# Varying a minibinder against an IS66 Orf2 like protein

The starting design is a 74-residue minibinder that lays its first strand alongside a strand of its target, an IS66 Orf2 like protein from Succinivibrio.

Target sequence: MKIDFSQGRITLVIVPFDLRFGYYRLAQISAELLHIDINKGQDYVVFISKKRSIAKIIYSDSKGNLLITRKLHQNKFQLLLARANGPAAEPLTVKELESYLDGEPLEIKRTSVLKG

Starting design: QSESDELRIVYNDFDGGVFTLRKKNGKLYVKYKDKDKVVEASDKDAVEKVIRELLPDNPEDAEKFIKIAKSLLQ

Modelled complex:
């Protein structure tokens, strides 16, 4: 998948969510859980569903709100396991996000989380 | 991309426009308000034509959505 994610920081939320949520509820979760104000236009926030078949990405630019939904039929998004005192989210590079959205496992060398 | 995999994008313009793009099984489903069209995702000229047809009175918005669609279908 080739989307221009270079406009901001990319944050993967480690804990799966009920992704019946739309943009505004996910933006509220980003503020409450990650202390990210999506409206500053500096952040993409990535959520995965509990069954790990759906990912949603939220972003706001100066002119509108973007919600991207990616569904995998056969494959599942990798679940990262948070350590007891680890972060609720993991920063990703653009290349890491592109691979992740195709269902590939993440090769994260800098994370304090366990690979699932 | 597998045949059953899906990509769906919703862009809410701060001017109240809602643009929806969904790619599934090689087809692109494009919606603006109550109008929708289906086109082959690989046919980039058809994608542009369909988006312009959905927004005949809003050429600035059409170019914005064409840009979004092209970036997603590369």
């Amino acid at each position: 998948m080739k989307i221009d994610f270079s406009q901001g920081r990319i944050t993967l939320v480690i804990v799966p969510f009920d992704l019946r949520f739309g943009y505004y509820r996910l933006a509220q979760i980003s503020a409450e859980l990650l202390h990210i104000d999506i409206n500053k236009g500096q952040d993409y926030v990535v959520f995965i569903s509990k069954k790990r078949s759906i990912a949603k990405i939220i972003y706001s630019d100066s002119k509108g709100n973007l919600l991207i939904t990616r569904k995998l039929h056969q494959n599942k998004f990798q679940l990262l396991l948070a350590r007891a005192n680890g972060p609720a989210a993991e920063p990703l590079t653009v290349k890491e996000l592109e691979s992740y959205l195709d269902g590939e496992p993440l090769e994260i060398k800098r994370t304090s989380v366990l690979k699932g | 991309q597998s045949e059953s995999d899906e990509l769906r994008i919703v862009y809410n313009d701060f001017d109240g426009g809602v643009f929806t793009l969904r790619k599934k099984n090689g087809k692109l489903y494009v919606k603006y308000k109550d109008k929708d069209k289906v086109v082959e995702a690989s046919d980039k000229d058809a994608v542009e034509k369909v988006i312009r047809e959905l927004l005949p009175d809003n050429p600035e918005d059409a170019e914005k959505f064409i840009k979004i669609a092209k970036s997603l279908l590369q």

Binder residues Glu6, Arg8, Val10 and Asn12 form backbone hydrogen bonds with target Lys71, Thr69, Leu67 and Asn65, respectively. Between these rungs, the binder's Leu7, Ile9 and Tyr11 rest against the target, while the flanking loops and second helix add further contacts. Every structure and outcome here, however plausible, is computed rather than measured.

Each mutant is made from, and compared with, the best design so far, called the incumbent. Substitutions are always in the binder, and target residues are marked as such.

1. Does Ser71 to Met improve, impair or maintain binding? It likely impairs it severely. Ser71, on the second helix, only grazes target Lys2 and Ile3, and the mutant has no reliable pose. The longer methionine may not fit here.

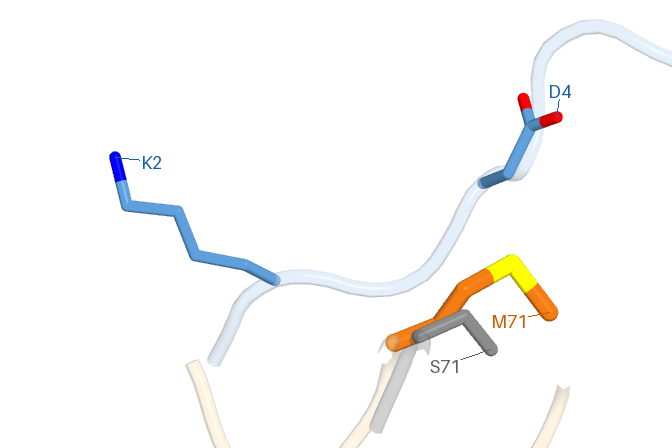
Ser71 to Met is overlaid on the earlier pose, with the old side chain gray, the new one orange, and target Lys2 and Asp4 blue. Dashes in these pictures mark polar contacts in a single prediction; the text follows the consensus of the predictions, so the two can differ.

2. Is the Leu72 to Glu mutant at least as good as the incumbent? No, it is predicted to fall far short. Leu72 rests against target Ile3, and with glutamate no convincing complex emerges. A charge probably suits this hydrophobic contact poorly.

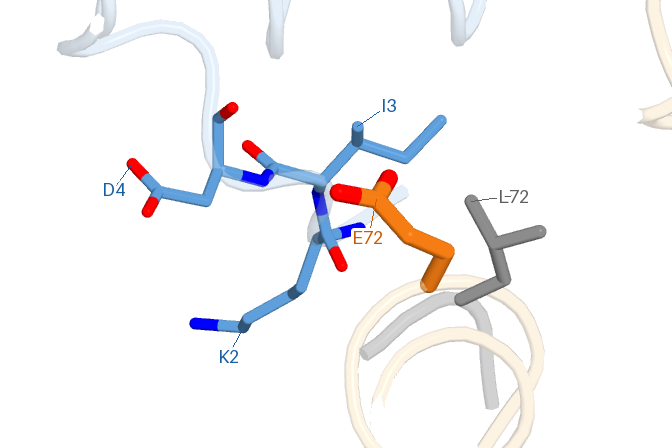
Leu72 to Glu is overlaid on the earlier pose near target Lys2, Ile3 and Asp4.

3. Does Phe14 to Leu leave the target bound more firmly? No, less firmly, by prediction. Phe14 covers the target's turn from Ser62 to Asn65 and shares a backbone hydrogen bond with target Lys63. Leucine may match this polar turn less well, though its placement is uncertain.

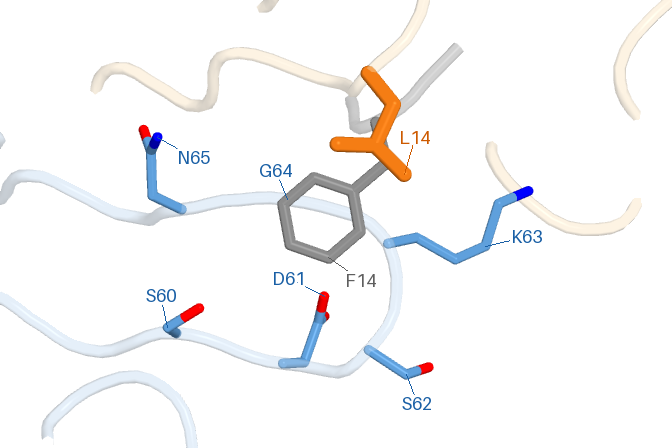
Phe14 to Leu is shown beside target Ser60 through Asn65.

4. Does Arg8 to Leu make a better, worse or equivalent binder? A far worse one is predicted, with no dependable pose. Arg8 bonds to target Thr69 through its backbone, which leucine could also do, so the contacts do not explain the loss.

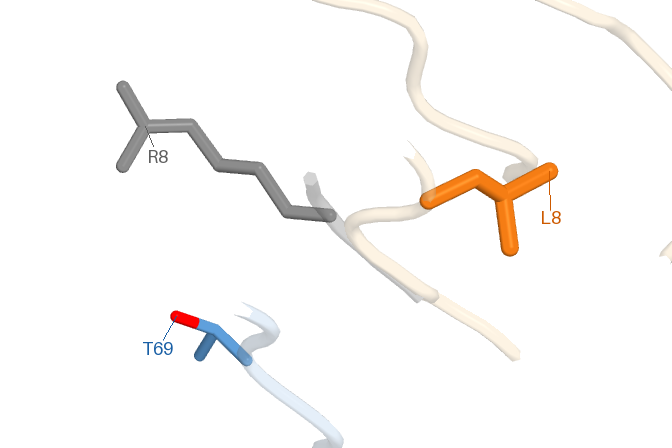
Arg8 to Leu is overlaid on the earlier pose beside target Thr69.

5. Will Leu7 to Ala help binding, hurt it or leave it alone? It is expected to hurt badly. Leu7 lies against target Met1, and the mutant cannot be placed with confidence. Alanine is probably too short to preserve that hydrophobic contact.

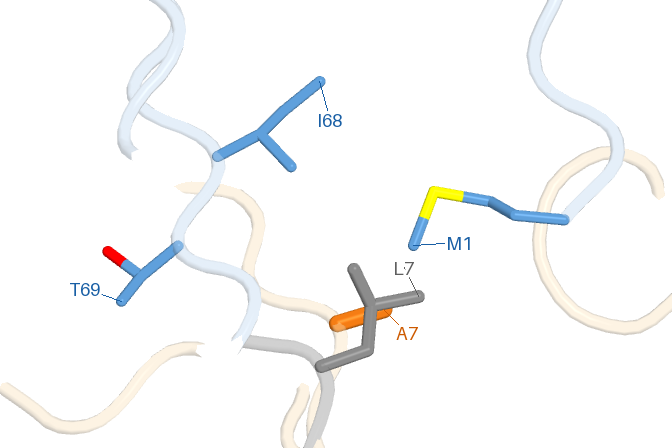
Leu7 to Ala is overlaid on the earlier pose near target Met1, Ile68 and Thr69.

6. With the incumbent as the bar, does Leu7 to Lys clear it? No, its predicted binding is far weaker and its pose unresolved. Lysine has the length to reach target Met1, but its charged tip presumably makes it a poor stand-in for leucine.

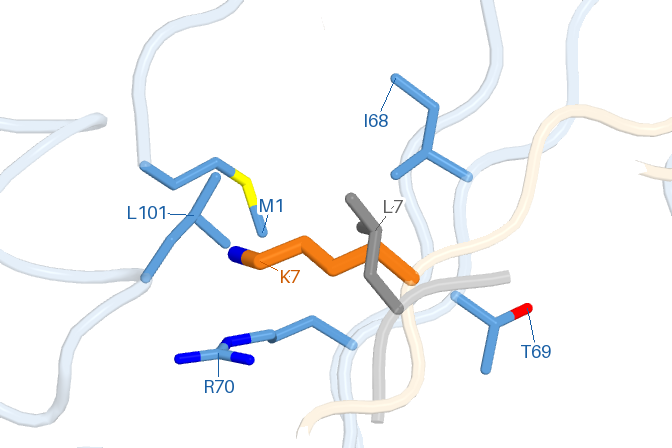
Leu7 to Lys is overlaid on the earlier pose near target Met1, Ile68, Arg70 and Leu101.

7. Would Tyr11 to Phe tighten the hold on the target? No, the computed hold is much looser, with no clear pose. Tyr11 nestles against target Asp61, Gly64, Asn65 and Leu66, hydrogen bonding to that aspartate and the glycine's backbone. Phenylalanine lacks only the hydroxyl, suggesting that these polar bonds matter greatly.

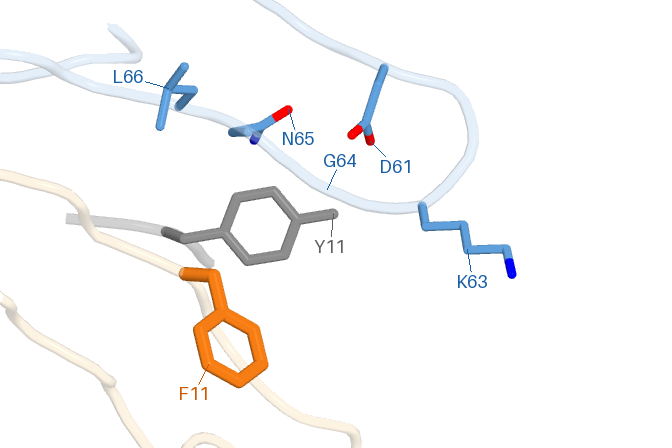
Tyr11 to Phe is overlaid on the earlier pose near target Asp61 and Lys63 through Leu66.

8. Are Leu7 to Asn and Arg8 to Tyr together better, worse or equivalent? Far worse, in the prediction. No trustworthy arrangement replaces the old contacts with target Met1 and Thr69. Losing leucine fits the earlier results, but either substitution could be responsible.

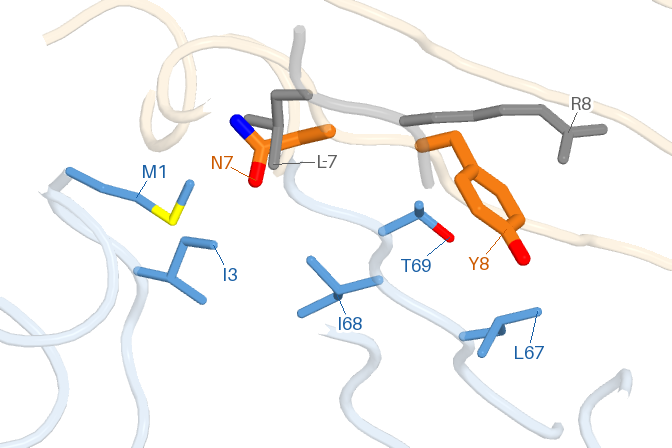
Leu7 to Asn and Arg8 to Tyr are overlaid on the earlier pose near target Met1, Ile3 and Leu67 through Thr69.

9. Does Tyr11 to Lys strengthen, weaken or preserve binding? It likely weakens it greatly. Lysine could in principle pair with target Asp61, yet the mutant finds no settled pose. Charge apparently cannot replace tyrosine's ring and hydroxyl.

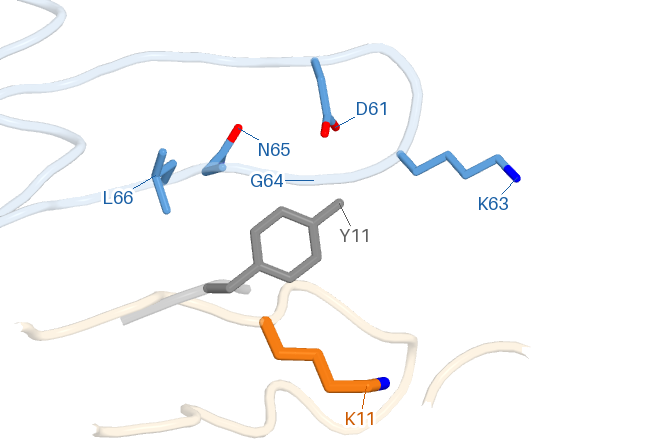
Tyr11 to Lys is overlaid on the earlier pose near target Asp61 and Lys63 through Leu66.

10. Does Phe14 to Lys at least match the incumbent? Yes, it is predicted to surpass it, and Lys14 is carried forward. Lysine keeps the backbone bond and packing with target Lys63 while giving up the ring's broader coverage. A flexible, polar residue may suit this loop, although the contacts alone do not explain the gain.

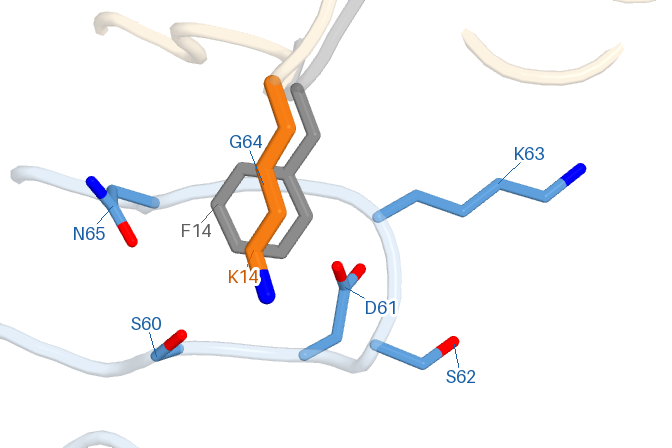
Phe14 to Lys is shown beside target Ser60 through Asn65.

11. Do Ser4 to Asp and Asn58 to Asp leave the target more firmly bound? Yes, more firmly as modelled, and both join the incumbent. Position 4 still leans on target His73 but loses its hydrogen bond, while position 58 makes no lasting target contact before or after. This mutant alone cannot assign the credit.

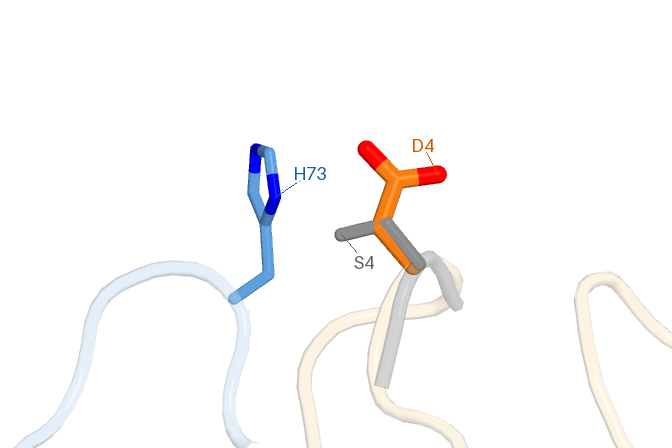
Ser4 to Asp is shown beside target His73.

12. Is reverting Asp4 to Ser better, worse or equivalent? About equivalent, by prediction, so the incumbent keeps Asp4. Both residues rest on target His73. That points to Asp58 as the source of the previous gain, perhaps through overall charge or an effect on the binder's fold.

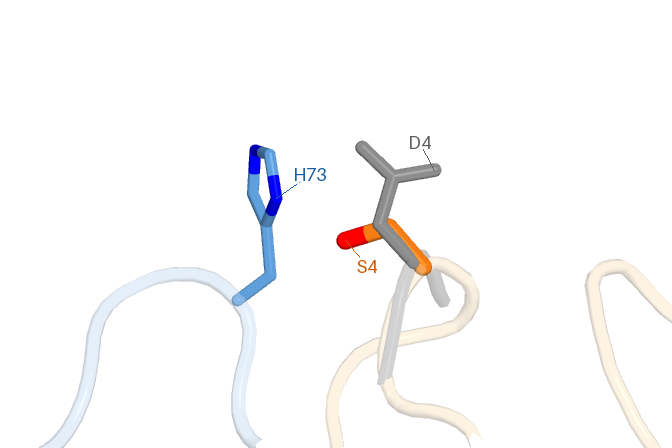
Asp4 to Ser is shown beside target His73.

13. Do Glu6 to Arg and Lys14 to Leu improve, impair or maintain binding? They likely impair it sharply. The old residues make backbone bonds to target Lys71 and Lys63, whereas the mutant has no credible pose. Arginine may be repelled by target Lys71, and leucine has already fared poorly at position 14, but the effects are not separated here.

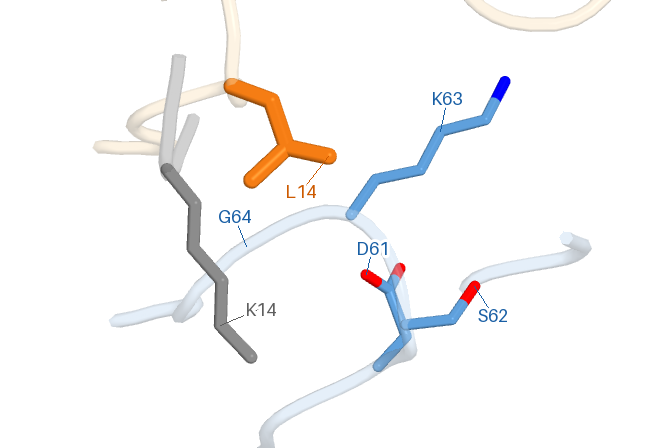
Lys14 to Leu is shown beside target Asp61 through Gly64.

14. Does Tyr11 to Arg measure up to the incumbent? No, it is expected to fall well short, and its placement is unreliable. Arginine can donate hydrogen bonds, but probably lacks the shape that lets tyrosine engage target Asp61 and Gly64 together.

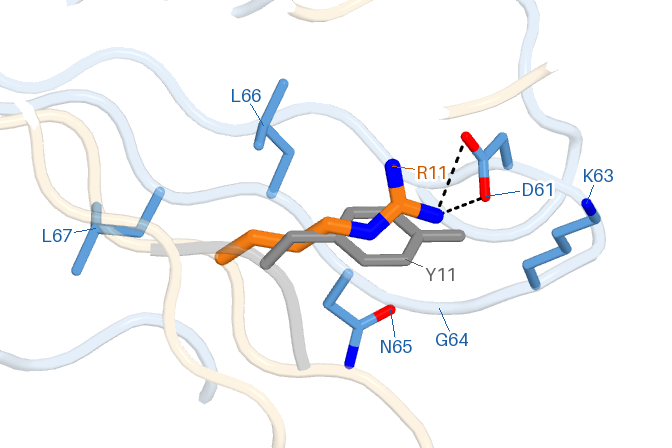
Tyr11 to Arg is shown near target Asp61 and Lys63 through Leu67.

15. Does Asp5 to Glu give a firmer grip? No, the predicted grip is far weaker. Asp5 forms a salt bridge with target Arg70, touches target Leu72 and hydrogen bonds to the backbone of target His73. Glutamate merely brushes target Lys71. Since the charge is unchanged, the extra length seems to be the problem.

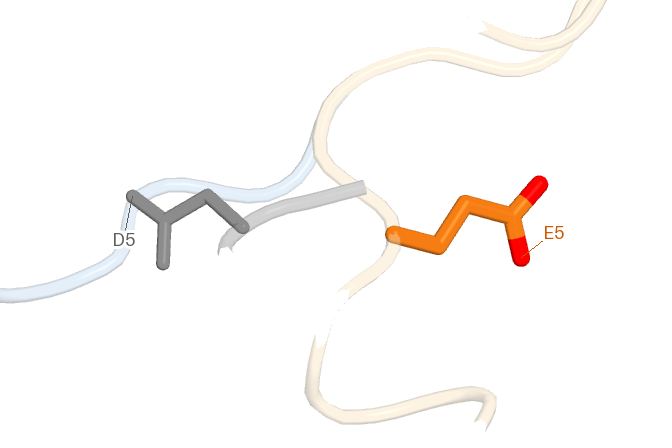
Asp5 to Glu is shown with the old binder overlaid on the new pose and no target residue near enough to draw.

16. Do Glu6 to Arg and Arg8 to Glu make a better, worse or equivalent binder? A much worse one, as computed. Both backbone bonds, to target Lys71 and Thr69, survive and so do not explain the drop. The swap preserves net charge, suggesting that where each charge sits matters.

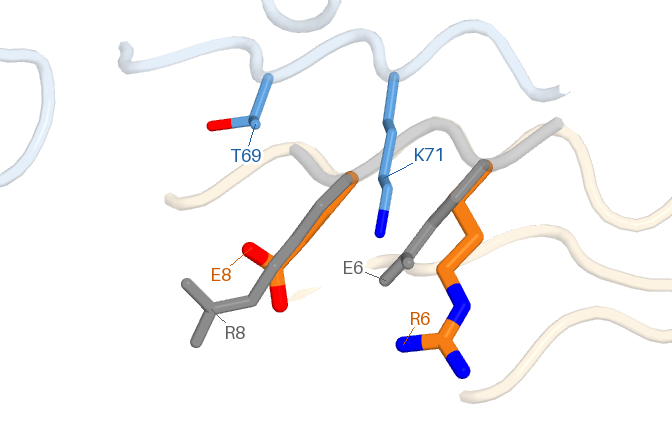
Glu6 to Arg and Arg8 to Glu are shown opposite target Lys71 and Thr69.

17. Will Glu6 to Thr with Lys64 to Ile raise, lower or maintain affinity? The pair likely lowers it steeply, leaving no assured pose. Glu6 pairs with the backbone of target Lys71, and Lys64, on the second helix, just reaches target Asp61. Each substitution removes a potentially complementary charge, so neither can be singled out.

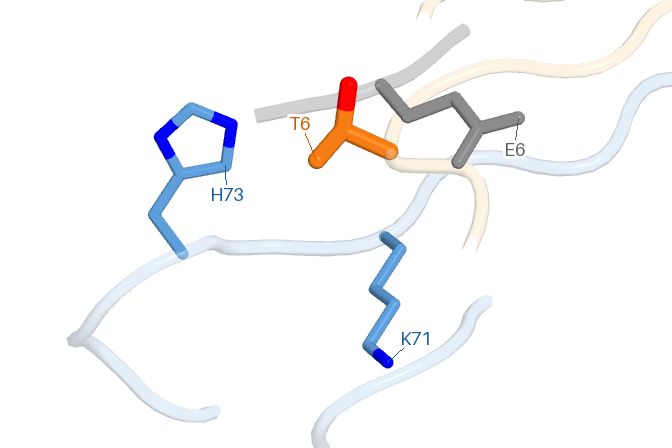
Glu6 to Thr is shown near target Lys71 and His73.

18. Can Tyr11 to Phe, made in the present incumbent, clear the bar? No, it is again predicted to miss widely. Tyrosine's bonds to target Asp61 and Gly64 give way to an uncertain pose, strengthening the case for the hydroxyl.

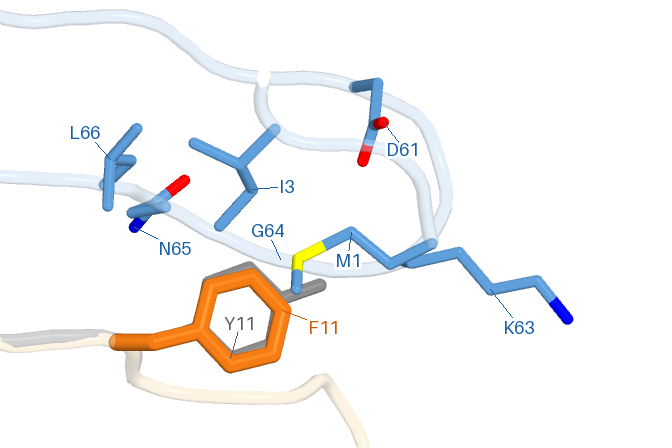
Tyr11 to Phe is shown near target Met1, Ile3, Asp61 and Lys63 through Leu66.

19. Does Arg8 to Glu alone leave the target bound more firmly? Yes, firmer binding is predicted, and this mutant becomes the incumbent. The backbone bond to target Thr69 persists, and Glu6 regains its packing against target Lys71. An acid may better suit a target strand bearing Arg70 and Lys71. The result also implicates Arg6 in the poor showing of mutant 16.

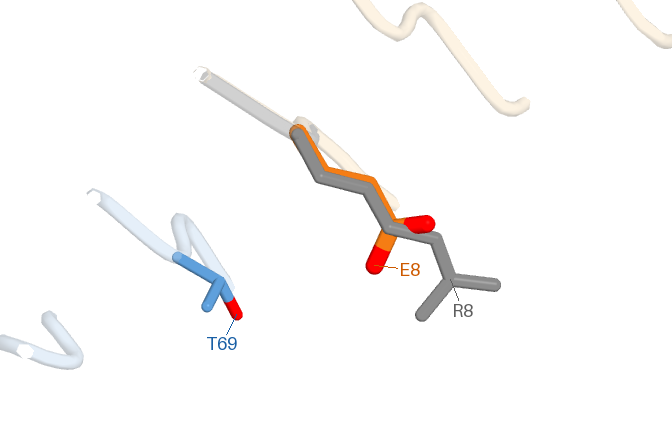
Arg8 to Glu is shown opposite target Thr69.

The best design overall is mutant 19, which combines Ser4 to Asp, Arg8 to Glu, Phe14 to Lys and Asn58 to Asp. It has a confidently modelled interface and is predicted to bind far better than the start.

Final design: QSEDDELEIVYNDKDGGVFTLRKKNGKLYVKYKDKDKVVEASDKDAVEKVIRELLPDDPEDAEKFIKIAKSLLQ

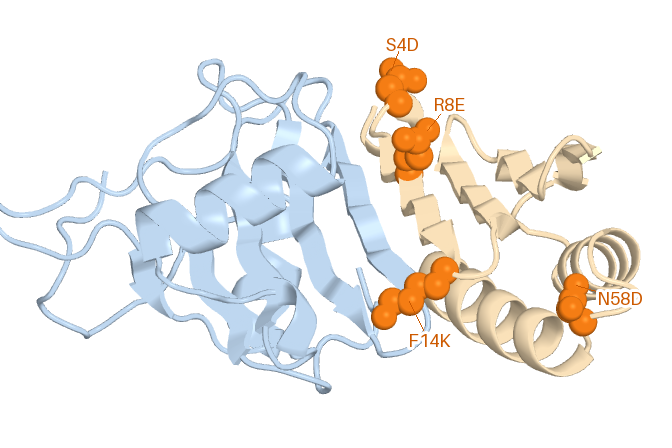
The final complex shows the target in pale blue and the binder in pale orange, with side chains that differ from the start as orange spheres.

The predictions favor a binder that pairs with the target's strand through the backbone of positions 6, 8, 10 and 12, with closely fitted side chains at either end. One is Asp5, which bridges to target Arg70. The other is Tyr11, whose ring and hydroxyl meet the target's turn around Asp61 and Gly64. Hydrophobic support comes from Leu7 on target Met1, Leu72 on target Ile3, and the unvaried Ile9 on target Ile68.

Around these, they favor glutamate at positions 6 and 8, lysine at 14 and probably aspartate at 58, while position 4 accepts serine or aspartate. In the final model, Lys14 also bonds to the backbone of target Ser62, and Lys64 forms a salt bridge with target Asp61. The predictions argue against replacing Tyr11, lengthening Asp5, shrinking Leu7 or putting a charge in place of either contact leucine. They also disfavor arginine at 6, leucine at 8 or 14, and methionine at 71.